Scientist: The target is the proteolytic subunit of the ATP-dependent Clp protease from Fusobacterium necrophorum. The site comprises a strand, a neighboring helix and nearby loops.

The target sequence is: MEKGRDVFLMESITIETSKRIIQELISLDKEEGEITLYLGSPGGNTNEGFAIYDVIKHLKNKVTCIVTSRANSMASIILQAASTRKIHKHAHIYIHETMVAYTNNEKFKKEDLEEQRDNILRWNEWMVNIYSERTNVSKEGLKNWLKKETCLYAEEALKYGFVDEII

The starting minibinder, 74 residues long, is: MEIEDLDDGEEVEVDNEDALDDEEAAEFLEEAREYAREVARESNSRFRIIFRPDPDAPDGGEDYEILIRFRERD

The predicted pose of the binder on its target:
């Protein structure tokens, strides 16, 4: 069976998912040819989302990303790394501010929260910058949309420049 | 059940009020709220806390999670 140049991120973004996706992208990038990334993810770990974004930006080959079902949170950031951004007619993009989670099985200290506060502010700034480079929305508008937790269906995603084409 | 922004820069949303009948859960939320308030004041920022059942908790367990967001003041 001939190995294709399609990569699938169809699950939450975790350390394990990030490793798999990055390994596949790097392996495909050893040969010339466009890579297709199918993206249907609810989002996930912020650091891993940025890691995937950075890897795609460093690839020699162009990446076409196709959003299936949804690209939420960090998945929508990964989308912005692609050379060509496509979305299925019945898919959507959902954006919101980053957050940190603690469970009742964790002890945390004020110092840990200070570090996370700084990370959250930095990550939100990075997200606004990334979106503003590729979309038709101002940084001020993006900050408002992140605060309100905005869902963009395919036509809106196209109109505001989050994608290049509906398919 | 989403809470709108509060005018004092502090937002607390409780998604499952029954979980707060557990003293340990209530103490955890209050500790997180106190830390977030102090951290936000030191940085002149706002915060929001969402308290809810842990979606990854096994089979109706009593685990819960706290989600914290920070935002710069305008």

How do they meet?

Colleague: The binder's third strand pairs with the target strand, while its second helix lies against the target helix. All structures and binding outcomes here are computational estimates, with no measurement behind them. Each design modifies the template, meaning the best design so far.

Scientist: Take Phe28Leu, Arg48Glu, Tyr64Phe and Ile66Asn. Helical Phe28 touches target Thr103, Asn104 and Phe108, second-strand Arg48 grazes target Glu149, and third-strand Tyr64 and Ile66 pair with the target backbone at Asn104 and Tyr102. What happens?

Colleague: The design ranks far lower, with no reliable bound structure. A polar asparagine may suit the pairing strand poorly, and Glu48 could repel target Glu149, but neither effect is isolated.

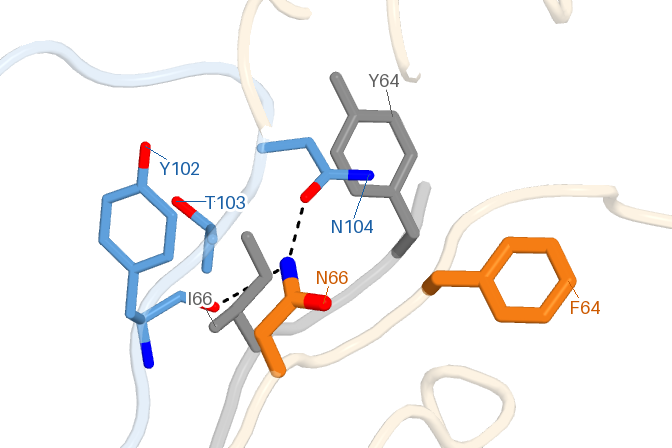
Ile66Asn and Tyr64Phe beside target Tyr102, Thr103 and Asn104, with old side chains gray, new ones orange and target residues blue. Dashes in these pictures mark polar contacts in a single prediction; the text follows the consensus of the predictions, so the two can differ.

Scientist: What about Arg71Ser? This third-strand arginine forms a salt bridge with target Glu97 and lies against target Lys147.

Colleague: Predicted binding is stronger, and this becomes the template. Ser71 only brushes the target, but binder Arg48 gains a salt bridge to target Glu149, and Phe70 a backbone hydrogen bond to target Asn124. Removing a positive charge beside Lys147 probably outweighs the lost bridge.

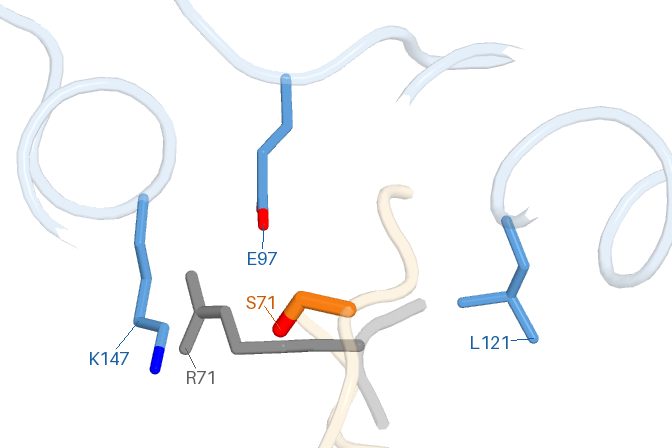
Arg71Ser near target Glu97, Leu121 and Lys147.

Scientist: Next come Asp63Glu, Glu65Ser, Leu67Asp and Phe70Ile. Loop residue Asp63 grazes target Asn104 and Asn105. Along the third strand, Glu65 touches target Thr103, Leu67 covers target Met99 and Ala101, and Phe70 meets target Leu113, Arg117 and Ile120.

Colleague: The calculation strongly disfavors this design and cannot place it with confidence. Putting a charge against Met99 and shrinking Phe70 could each spoil hydrophobic packing.

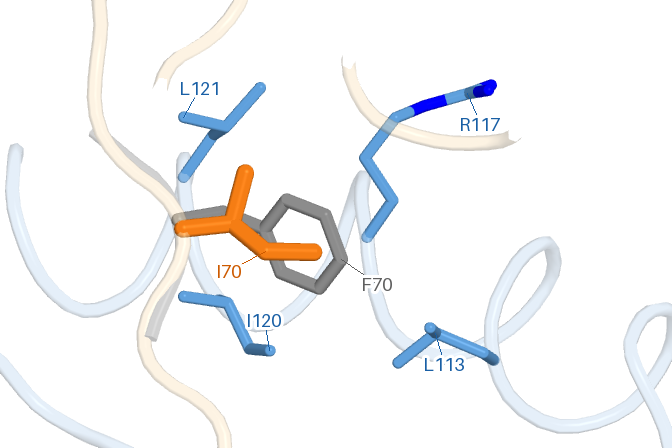
Phe70Ile among target Leu113, Arg117, Ile120 and Leu121.

Scientist: And Glu38Leu with Leu67His? Helical Glu38 forms a salt bridge with target Lys110, while Leu67 rests on target Met99 and Ala101.

Colleague: That pair ranks lower. Leu38 makes no lasting target contact, whereas His67 keeps both neighbors. The lost salt bridge is a plausible cause, though the more polar histidine may also suit that hydrophobic patch less well.

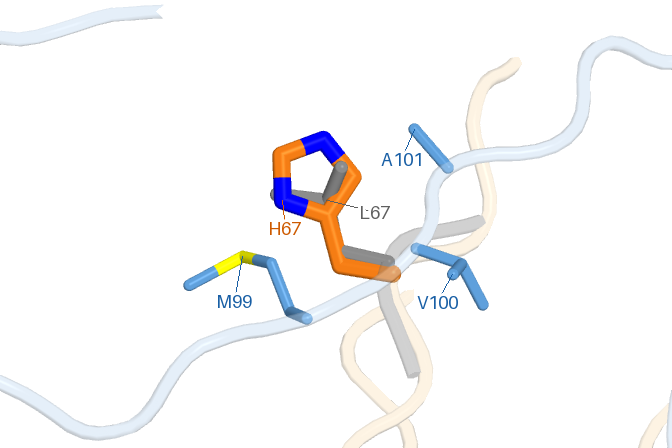
Leu67His beside target Met99, Val100 and Ala101.

Scientist: Suppose the helix takes Phe28Leu and Tyr35Glu. In this template, Phe28 contacts target Tyr102, Thr103 and Asn104, and Tyr35 lies along target Phe108, Lys109 and Lys110.

Colleague: Binding is predicted to be weaker. Leu28 shifts to target Phe108, and Glu35 hardly reaches the surface. The aromatic rings probably cover this stretch better, although their contributions cannot be separated.

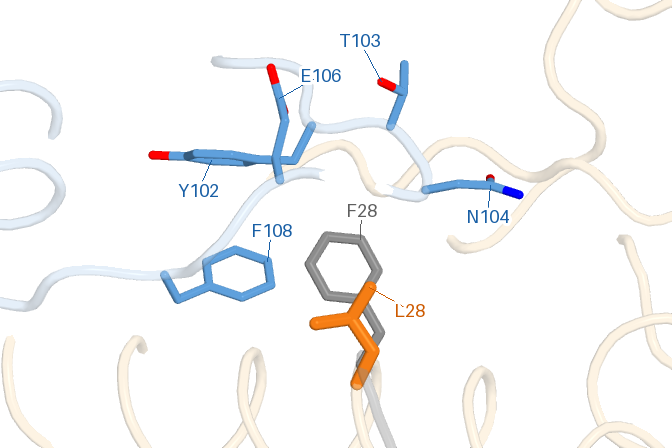
Phe28Leu with target Tyr102, Thr103, Asn104 and Phe108.

Scientist: Farther along that helix, how about Val39Leu and Glu42Gln? Val39 sits among target Lys110, Leu113, Glu114 and Arg117. Glu42 bridges to target Lys110 but lies near the like-charged Glu114.

Colleague: The ranking is essentially unchanged, so the template stays. Leu39 keeps those neighbors except Lys110, and Gln42 only skims the target. Neutralizing position 42 removes both an attraction and a repulsion, which may cancel.

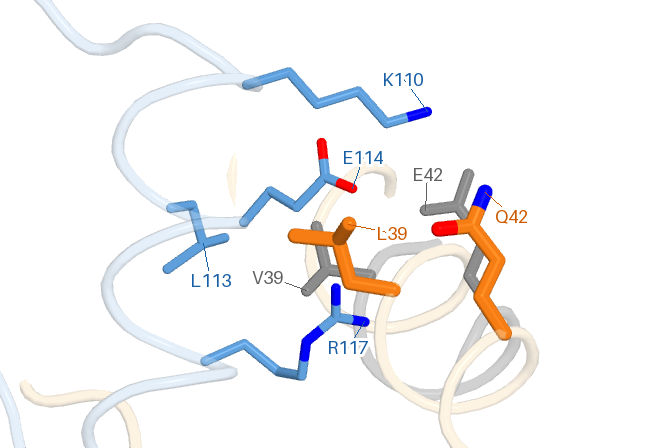
Val39Leu and Glu42Gln facing target Lys110, Leu113, Glu114 and Arg117.

Scientist: Another design combines Glu31Leu, Glu38Met, Val39Leu and Phe70Leu. Helical Glu31 touches target Phe108, Glu38 pairs with target Lys110, and Val39 and Phe70 both contact target Leu113 and Arg117.

Colleague: It falls far down the ranking, and no convincing complex emerges. Since Val39Leu is tolerated alongside Glu42Gln, suspicion falls more on losing the Phe70 ring and the Glu38 charge, with Glu31Leu also possible.

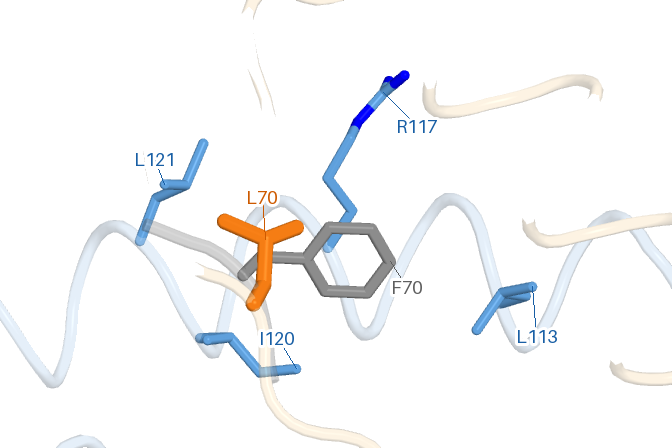
Phe70Leu beside target Leu113, Arg117, Ile120 and Leu121.

Scientist: What of Tyr64Phe with Ser71Asp? Tyr64 pairs with and leans against target Asn104, and Ser71 lightly touches target Glu97, Leu121 and Lys147.

Colleague: The calculation disfavors it. Phe64 preserves the Asn104 contacts, but Asp71 presses a negative charge against target Glu97, and binder Asp74 loses its salt bridge to target Lys147. With opposite target charges flanking position 71, a neutral residue plausibly fits better than arginine or aspartate.

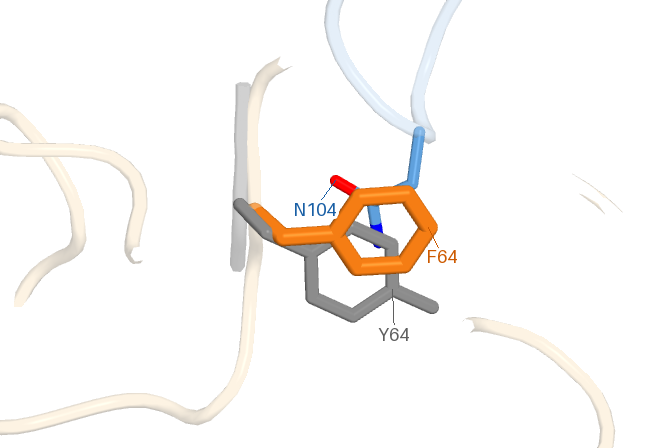
Tyr64Phe next to target Asn104.

Scientist: Consider Ser43Gln and Phe70Gln. Helical Ser43 hydrogen-bonds to target Arg117, which Phe70 also touches, along with target Leu113 and Ile120.

Colleague: Predicted binding is much weaker, with no dependable docking arrangement. Glutamine is probably too polar for the Phe70 site. Isoleucine, leucine and glutamine there all accompany large drops, suggesting the ring matters, though each comes with other substitutions.

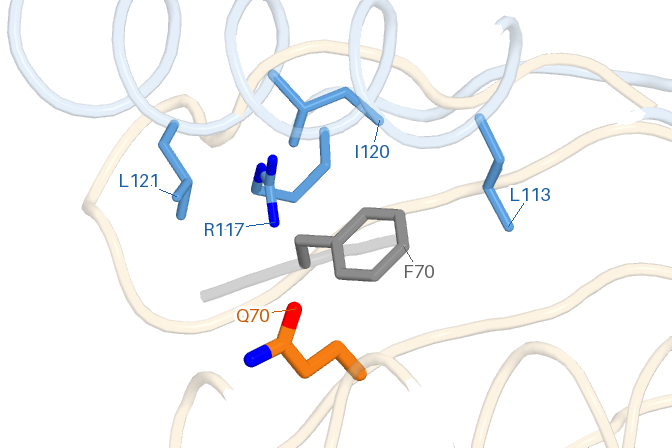
Phe70Gln laid onto the template's pose, with target Leu113, Arg117, Ile120 and Leu121.

Scientist: How do Val39Ile, Ser45Asp, Glu62Gly and Ile66Val fare? Val39 nestles against the target helix, second-strand Ser45 grazes target Arg117, loop residue Glu62 grazes target Asn104, and Ile66 pairs with target Tyr102.

Colleague: This design ranks higher and becomes the template. Asp45 forms a salt bridge with target Arg117, which gives up its contacts with binder Ser43. Ile39 retains the helix packing, Val66 keeps its pairing and now also rests against Tyr102, and Gly62 stays peripheral. The new charge pair is an attractive explanation, but the credit belongs to the group.

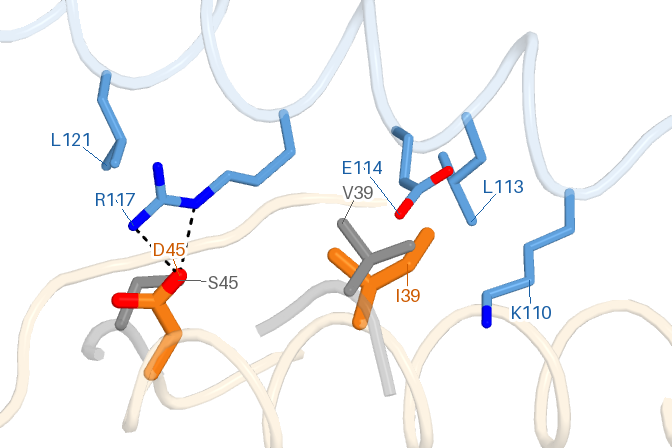
Val39Ile and Ser45Asp with target Lys110, Leu113, Glu114 and Arg117.

Scientist: Then Ile68Tyr and Glu72Tyr, both in the third strand? Ile68 pairs with target Val100 and sits against target Tyr102 and Leu113. Glu72 has a backbone hydrogen bond with target Lys147.

Colleague: They are heavily disfavored, leaving the binder's placement uncertain. Tyrosine may be too bulky for the space Ile68 fills between the target's strand and helix, though Glu72Tyr could contribute.

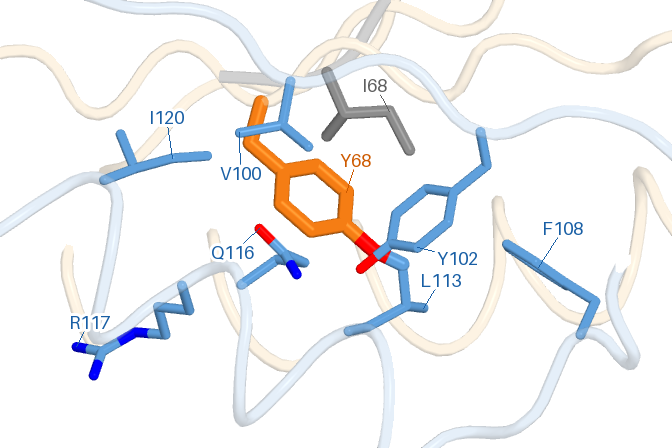
Ile68Tyr amid target Val100, Tyr102, Phe108, Leu113 and Ile120.

Scientist: What follows from Tyr64Leu and Asp74Glu? Tyr64 lies against target Asn104, and Asp74, at the binder's tip, bridges to target Lys147.

Colleague: Weaker predicted binding. Leu64 keeps the backbone hydrogen bonds but loses the packing, while Glu74 leaves Lys147 and merely brushes target Lys143. Either loss could matter, and keeping a charge does not guarantee keeping its salt bridge.

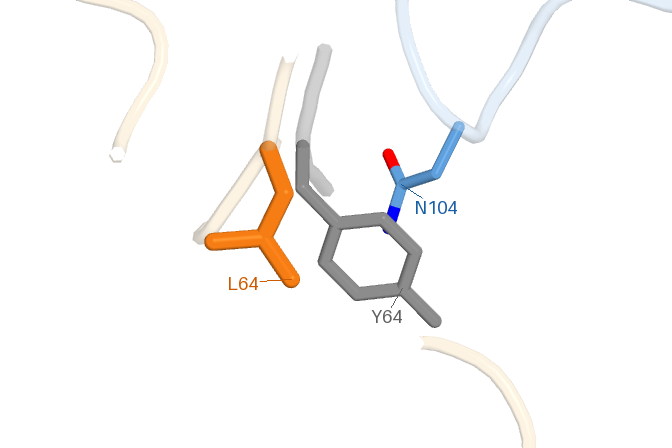
Tyr64Leu next to target Asn104.

Scientist: Glu42Arg reverses a charge on the helix. Glu42 is attracted to target Lys110 and repelled by target Glu114. Does that matter?

Colleague: It ranks about level, and the template is retained. Arg42 bridges to Glu114 but now sits near the positive Lys110, apparently an even trade, consistent with the glutamine result.

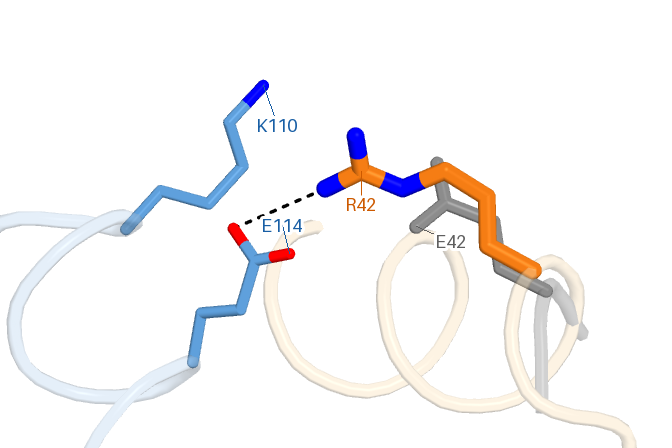
Glu42Arg with target Lys110 and Glu114.

Scientist: And Asp54Glu, in a loop that just reaches target Thr103?

Colleague: The calculation shows no real preference, so Asp54 stays. Glutamate makes the same glancing contact, and its extra length seems to add nothing.

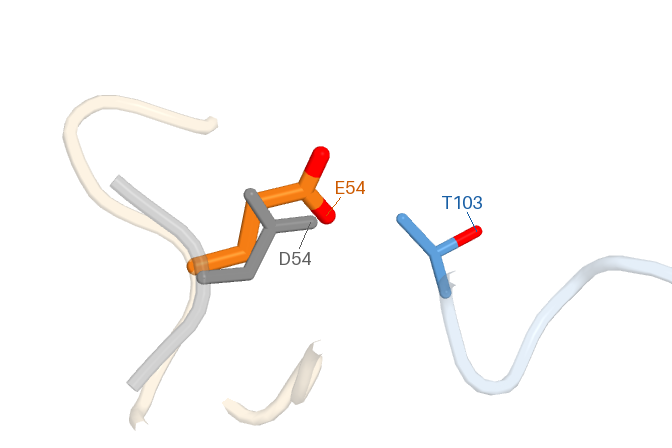
Asp54Glu near target Thr103.

Scientist: Now Ser43His and Asp63Ile. Helical Ser43 has only faint contact with target Arg117, as loop residue Asp63 does with target Asn104 and Asn105.

Colleague: The pair is favored and carried forward as the template. His43 settles against Arg117, and Ile63 against target Thr103 and Asn105. Fuller packing at these edges probably helps, though either substitution might dominate.

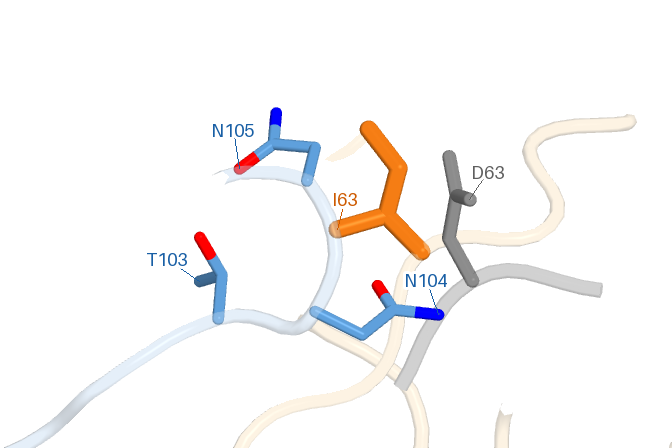
Asp63Ile beside target Thr103, Asn104 and Asn105.

Scientist: What about Asp15Glu, in a loop, with Ala26Arg, in the second helix? Neither original residue has a persistent target contact.

Colleague: The design ranks higher and takes over as the template. Neither new residue engages the target steadily. Elsewhere, binder Glu65 gains contact with target Ala101, while Ile63 loses target Asn105. These contacts do not explain the gain.

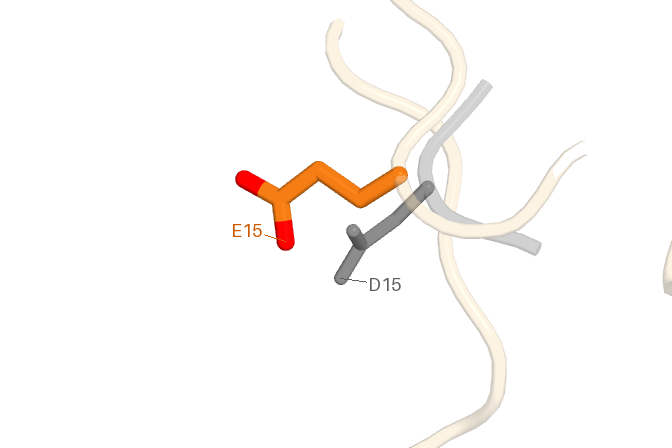
Asp15Glu, with no target residue close enough to be drawn.

Scientist: Which design is best overall?

Colleague: That last one, which ranks far above the start. It carries Asp15Glu, Ala26Arg, Val39Ile, Ser43His, Ser45Asp, Glu62Gly, Asp63Ile, Ile66Val and Arg71Ser.

Its sequence is: MEIEDLDDGEEVEVENEDALDDEEAREFLEEAREYAREIAREHNDRFRIIFRPDPDAPDGGGIYEVLIRFSERD

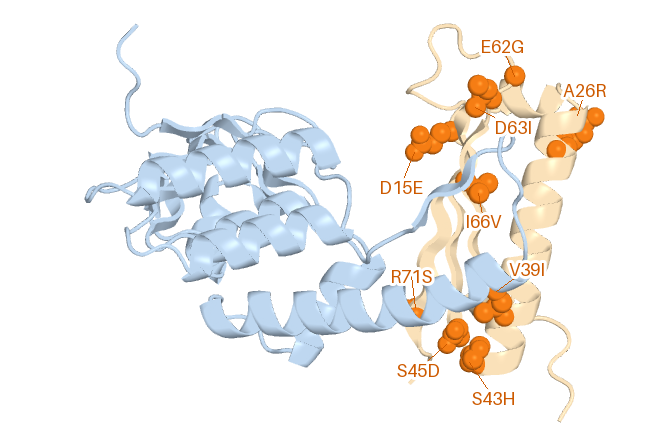
The final complex, with the target pale blue, the binder pale orange and side chains that differ from the start as orange spheres.

Scientist: So what does this target want from a binder?

Colleague: The predictions favor a strand whose positions 64, 66 and 68 pair with the backbone of target Asn104, Tyr102 and Val100. The preferred designs have an aromatic ring at 64, branched hydrophobic residues at 66 through 68, and phenylalanine at 70 against target Leu113 and Arg117. On the binder helix, aromatics at 28 and 35 cover target residues between Tyr102 and Lys110, and an aliphatic side chain at 39 meets the target helix.

Around that core, they favor complementary charges: binder Glu38 with target Lys110, Asp45 with Arg117, Arg48 with Glu149, and Asp74 with Lys147. A small neutral residue suits binder position 71, added packing at 43 and 63 appears useful, and 42 tolerates either charge.

They argue against a charge at 71, polar residues at 66 or 67, extra bulk at 68, and removing the interface's aromatic rings. Most of those cautions come from combined substitutions, so the preference for serine over arginine at 71 is the most directly supported.